Fitting an antibody to the loops of ThiS

The surface in play on ThiS, a bacterial sulfur carrier protein, is made mostly of two loops, with the end of a strand and part of a helix beside them. It mixes threonines and prolines with acidic side chains, and an antibody Fv covers it. All the structures and binding effects here come from computer modeling, not from measurement.

The target: MNILLNGQPTTLPETATVLTAVEHLHGSSLAQEDTRRGIAIARNQTVIPRSTWQDTPLAEGDTLEVITAVQGG

The starting antibody: VH: QVQLKESGPGLVAPSQSLSITCTVSGFSLTDYTVNWIRQPPGKGLEWLGMIFSGGSTRYNSALKSRLSITKDNSKSQVFLKMNSLQTDDTARYYCARGNSESSNLGIFGYWGQGTLVTVSA VL: DIQMTQTTSSLSASLGDRVTISCRASHDVHNNLNWYQQKPDGTLKLLIYYTDNLQSGVPSRFSGSGSGTDYSLTISNLEQEDVATYFCQQEFYLPLTFGGGTKLEIK

Antibody residues are tagged VH or VL and numbered sequentially along each chain; untagged residues belong to ThiS. At the start, CDR-H2 lies against T15, T17 and P57, CDR-L3 covers T11 through E14, and CDR-H3 reaches E23. Each round changes the working design, the best so far.

1. When VH S56->Y / VL Y93->I is modeled, the complex is strongly destabilized. The serine originally rests against P57 and the tyrosine against E14, but the variant has no reliable placement on the target. One swap adds bulk and the other removes a polar aromatic ring; either could be responsible.

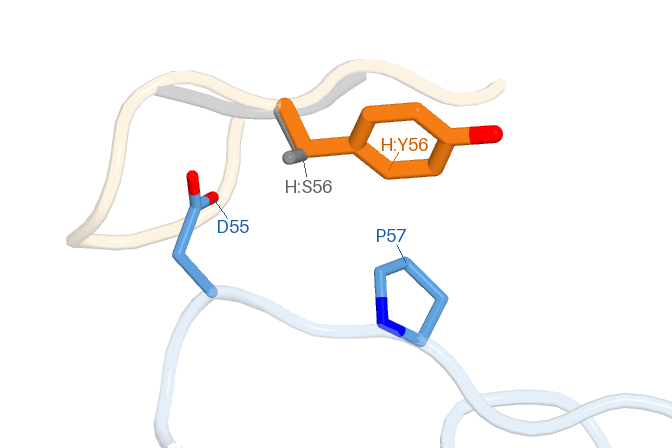
VH S56->Y near D55 and P57, with the variant laid onto the earlier pose and, as in all close-ups, the old side chain gray, the new one orange and target residues blue. Dashes in these pictures mark polar contacts in a single prediction; a bond that most other predictions lack is treated as absent in the text.

2. VH S56->D / VL L94->F versus the working design: a large predicted advantage to the working design. VL L94 normally leans on E14 and hydrogen bonds to it through its backbone. With both swaps, the pose is uncertain. Phenylalanine may crowd E14, or aspartate may be repelled by nearby D55.

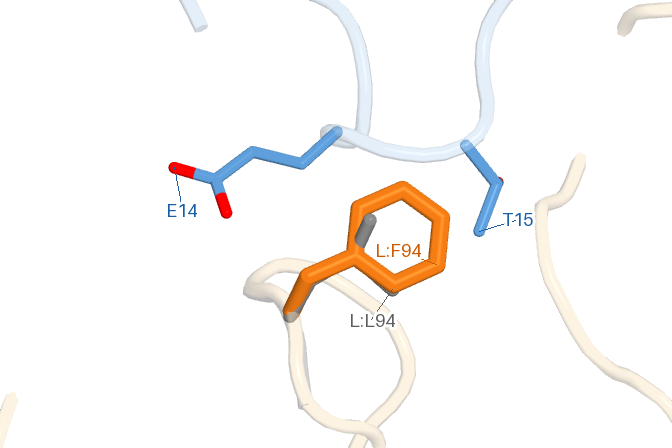
VL L94->F beside E14 and T15, overlaid on the earlier pose.

3. For the VH R58->N variant, predicted affinity declines sharply. Arginine lies along P57 and donates a hydrogen bond to the backbone of L58. Asparagine gives no dependable pose. It can donate hydrogen bonds too, but probably lacks the reach, and it gives up a positive charge facing an acidic surface.

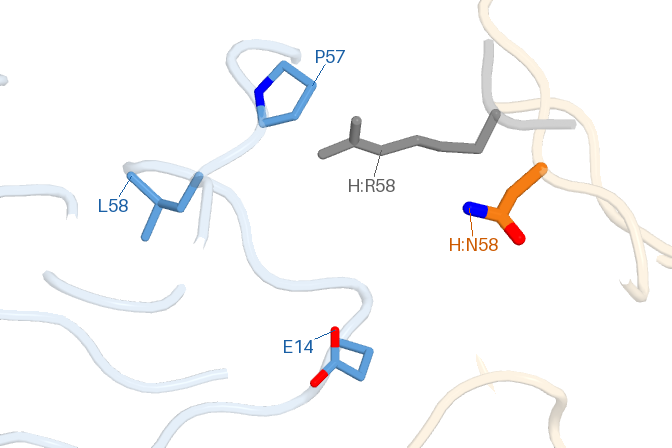
VH R58->N with E14, P57 and L58.

4. VH F52->W: computed binding deteriorates relative to the working design. Phenylalanine sits against T17, whereas the tryptophan variant cannot be placed with confidence. Its wider, fused ring may be the wrong shape for the space between the two target loops.

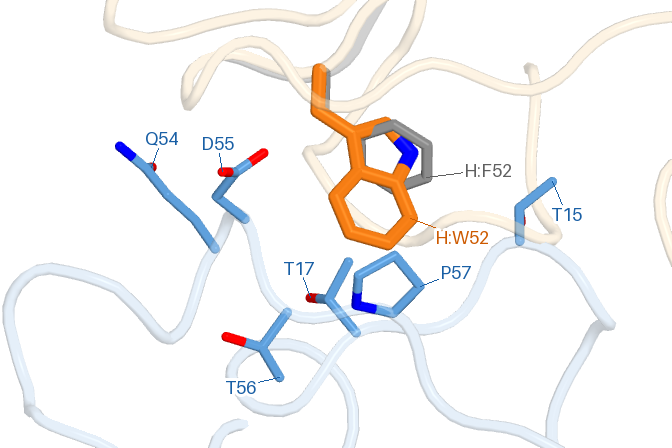
VH F52->W superimposed on the earlier pose, among T15, T17, D55 and P57.

5. When VH G54->Y is modeled, the complex is destabilized. Glycine only grazes D55, and tyrosine leaves the pose unresolved. This turn of CDR-H2 may need glycine's backbone freedom, or may simply have no room for a large side chain.

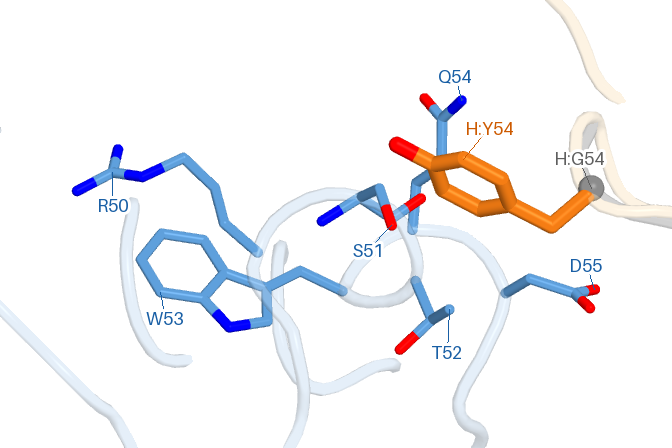
VH G54->Y near W53, Q54 and D55, laid onto the earlier pose.

6. VL E91->Y / VL F92->M versus the working design: a predicted tie, so neither swap is kept. Tyrosine skims P13 and T15 just as glutamate does. Methionine loses phenylalanine's contact with T11 but still covers L12 and P13 and keeps the backbone-to-backbone hydrogen bond with E14. A flexible hydrophobic chain seems able to do most of the ring's job.

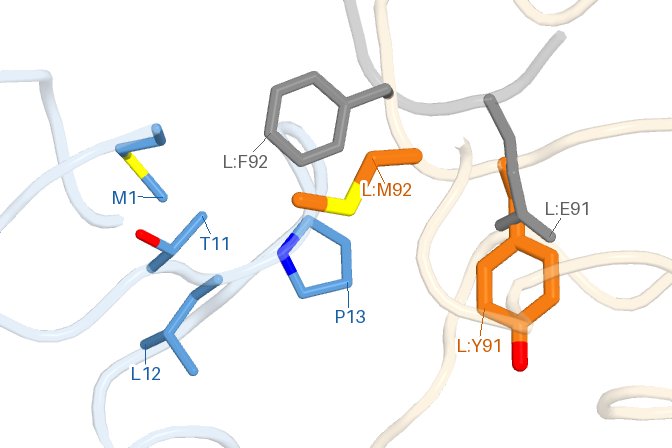
VL E91->Y / VL F92->M with M1, T11, L12 and P13.

7. For the VH R58->W variant, expected affinity falls steeply. Arginine's contacts with P57 and L58 give way to an unreliable pose. Aromatic rings often stack well on proline, yet tryptophan does no better than asparagine, suggesting that this position needs a long, flexible, positively charged donor.

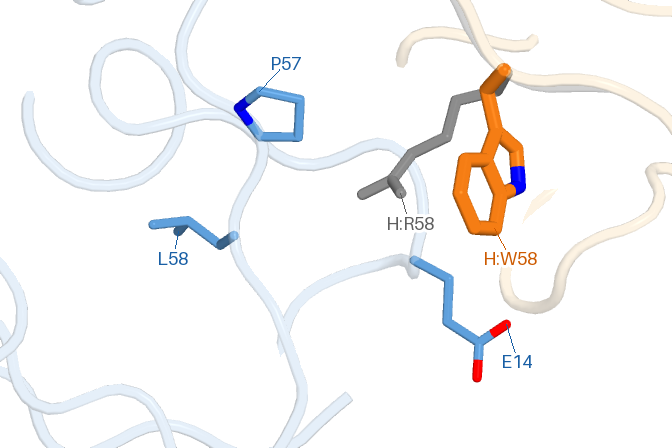
VH R58->W overlaid on the earlier pose, near E14, P57 and L58.

8. VH G106->E: predicted binding weakens relative to the working design. This CDR-H3 glycine just brushes T15, and with glutamate no clear binding geometry emerges. Adding a side chain may disturb the loop, and a negative one is an unpromising match for an acidic patch.

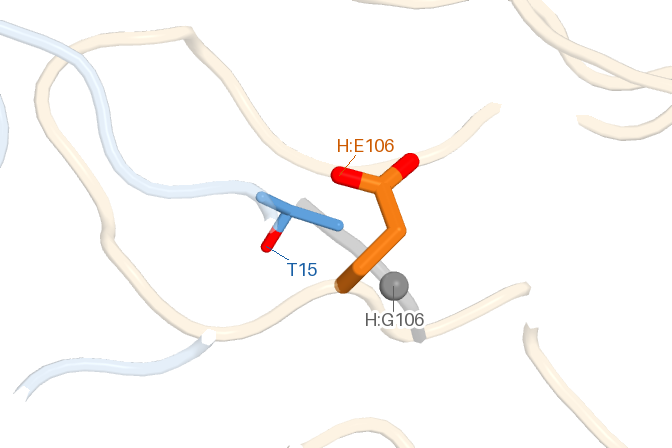
VH G106->E beside T15, superimposed on the earlier pose.

9. When VL Y93->F is modeled, the complex is greatly destabilized. Only a hydroxyl is removed from the ring that rests on E14, yet the pose becomes uncertain. That points to a role for the hydroxyl, though it has no modeled hydrogen bond to the target and the contacts don't explain the loss.

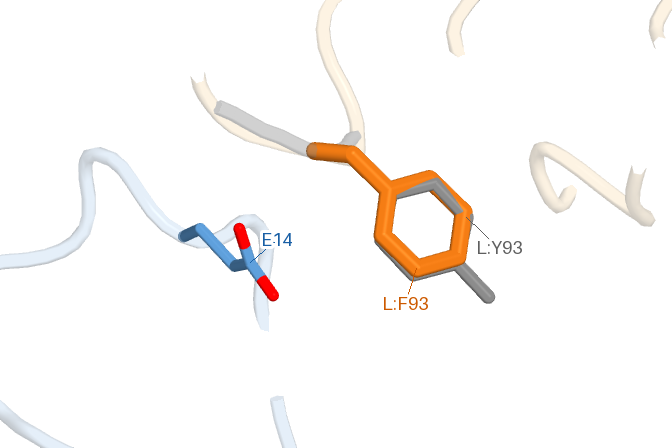
VL Y93->F next to E14, laid onto the earlier pose.

10. VH L105->I versus the working design: computed binding is about even, and leucine stays. Leucine lightly touches T15 and T17, while isoleucine settles more firmly against T15 alone. Rearranging the same hydrophobic bulk apparently gains nothing overall.

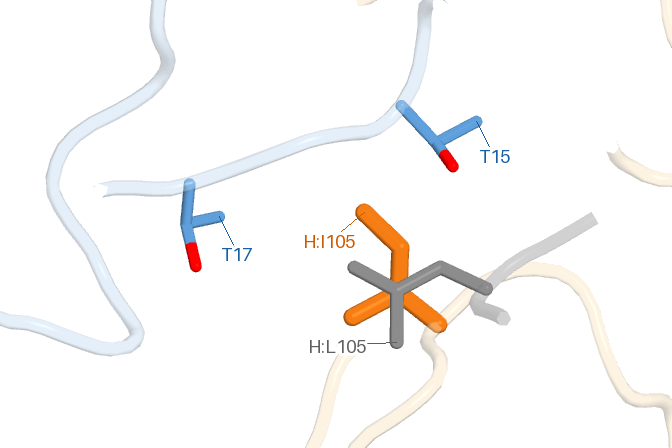
VH L105->I with T15 and T17.

11. For the VH G54->K / VH S103->K variant, predicted affinity declines. The glycine is close to D55 and the serine hydrogen bonds to E23, so lysines look like natural partners, but no trustworthy pose results. Losing the glycine may again be the trouble, although the two swaps cannot be separated.

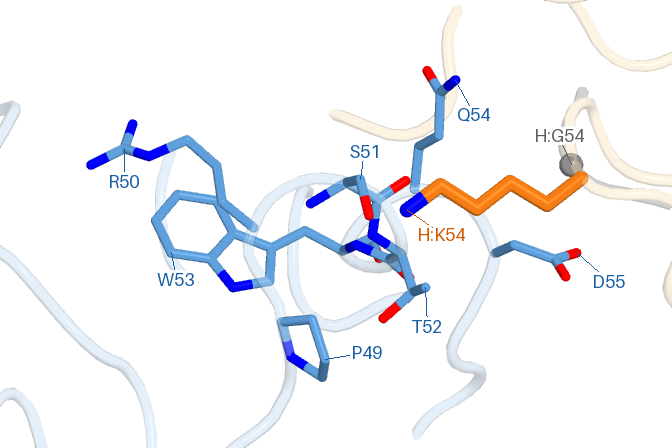
VH G54->K overlaid on the earlier pose, near the target stretch from P49 to D55.

12. VL F92->V / VL Y93->F: modeled binding deteriorates badly against the working design. The original rings cover T11 through E14; the variant has no settled placement. Valine may be too short to span L12 and P13, but VL Y93->F is very costly alone, so this round says little about valine.

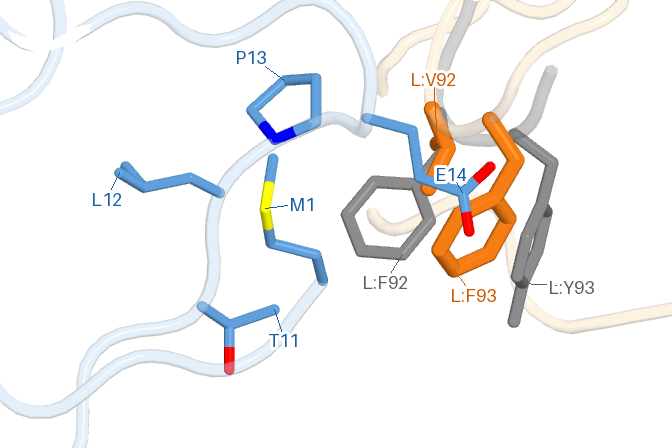
VL F92->V / VL Y93->F superimposed on the earlier pose, with M1 and T11 through E14.

13. When VH F52->Y is modeled, the complex is greatly stabilized, and this becomes the working design. The ring keeps its contact with T17 and adds P57, while the new hydroxyl bonds to the backbone of T15. Elsewhere, VH R58 gains a hydrogen bond to the E14 backbone and VH L105 closes onto T15, though VH S103 loses its bond to E23. Unlike tryptophan, tyrosine keeps the original ring shape, and seems to put a donor just where the target can accept it.

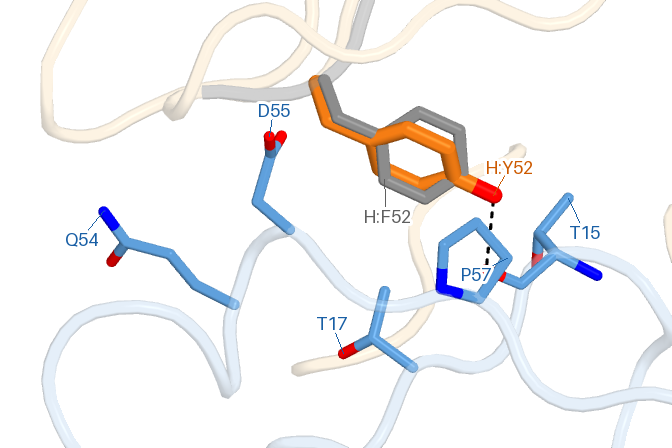
VH F52->Y among T15, T17, Q54, D55 and P57.

14. VH S53->T / VH G55->K versus the working design: predicted advantage to the variant, and both swaps join VH Y52. Threonine, one methyl larger, nestles against Q54, which serine hardly reaches. Lysine keeps glycine's backbone hydrogen bond to D55; its charge may suit that neighborhood, but no salt bridge appears. VH Y52 and VH S56 also gain close contact with D55, and the VH E101 backbone bonds to Q54. The loop seems better seated, with neither swap clearly due the credit.

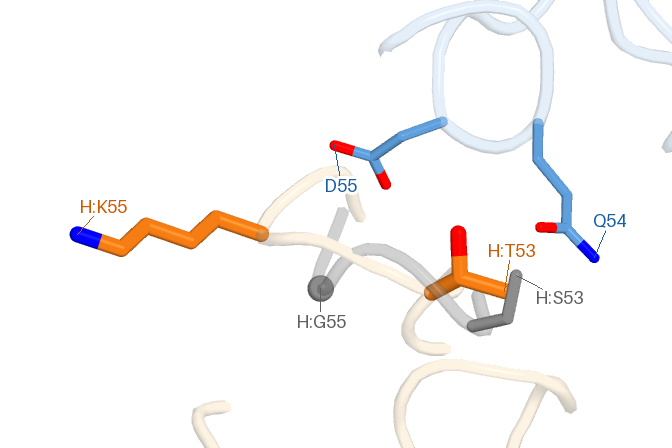
VH S53->T / VH G55->K facing Q54 and D55.

15. For the VH D31->E / VL E91->M variant, expected affinity holds steady, and the swaps are not carried forward. The backbone hydrogen bond from VH D31 in CDR-H1 to Q54 disappears, as does the one from VH E101, while VH S102 gains close contact with T20. Methionine grazes P13 but no longer T15. These changes may roughly cancel.

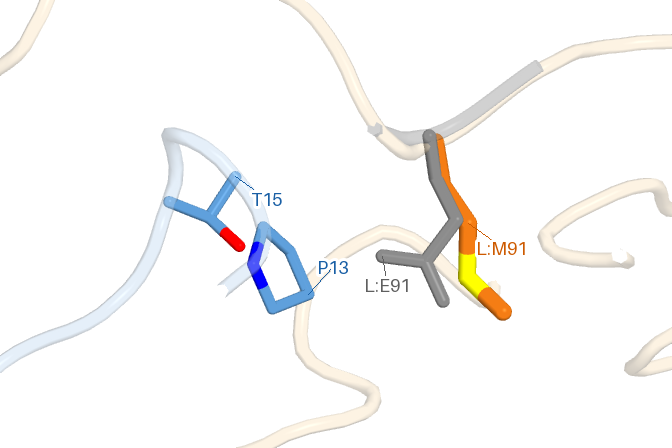
VL E91->M with P13 and T15.

16. VH G106->D: predicted binding worsens relative to the working design. Aspartate makes no lasting target contact in place of glycine's light touch on T15. VL L94 gains contact with T15, but VH E101 loses Q54 and VH S102 loses both L19 and T20. As with glutamate, an acidic side chain here probably unsettles CDR-H3.

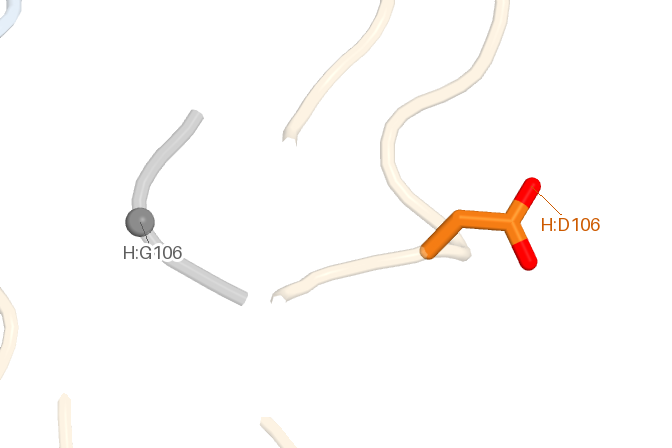
VH G106->D with the old binder laid onto the new pose and no target residue close enough to draw.

The best design overall comes from round 14 and carries VH F52->Y / VH S53->T / VH G55->K. It is predicted to bind far better than the starting antibody, with moderate confidence in the modeled interface.

Its sequence: VH: QVQLKESGPGLVAPSQSLSITCTVSGFSLTDYTVNWIRQPPGKGLEWLGMIYTGKSTRYNSALKSRLSITKDNSKSQVFLKMNSLQTDDTARYYCARGNSESSNLGIFGYWGQGTLVTVSA VL: DIQMTQTTSSLSASLGDRVTISCRASHDVHNNLNWYQQKPDGTLKLLIYYTDNLQSGVPSRFSGSGSGTDYSLTISNLEQEDVATYFCQQEFYLPLTFGGGTKLEIK

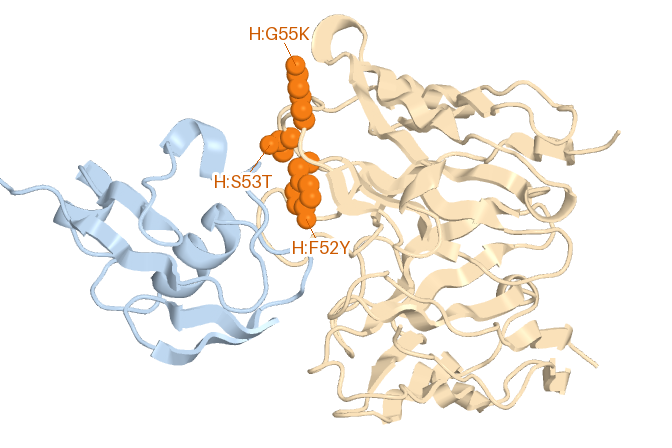
The whole final complex, with ThiS pale blue, the antibody pale orange and the side chains changed from the start as orange spheres.

The predictions favor a binder that grips both ThiS loops through CDR-H2. Tyrosine is preferred at VH 52, bonding to the T15 backbone and touching T17, D55 and P57, with VH M50 and VH L105 adding hydrophobic contact at T15. Arginine is preferred at VH 58, finally bonding to the E14 backbone. Between them, VH T53 meets Q54, while VH G54, VH K55 and VH S56 hydrogen bond to D55. The threonine and lysine are supported as a pair.

Around T11 through E14, the models favor a sizable hydrophobic residue at VL 92, tyrosine at VL 93 and the original leucine at VL 94, though that leucine is never changed alone. VL 91 appears tolerant. Near Q54, L19 and T20, they favor leaving the backbone contacts of VH E101 and VH S102 undisturbed.

They argue against tryptophan at VH 52, large side chains at VH 54, acids at VH 106, and replacing VH R58 or VL Y93. On this surface, small additions that extend an existing fit look more promising than extra bulk.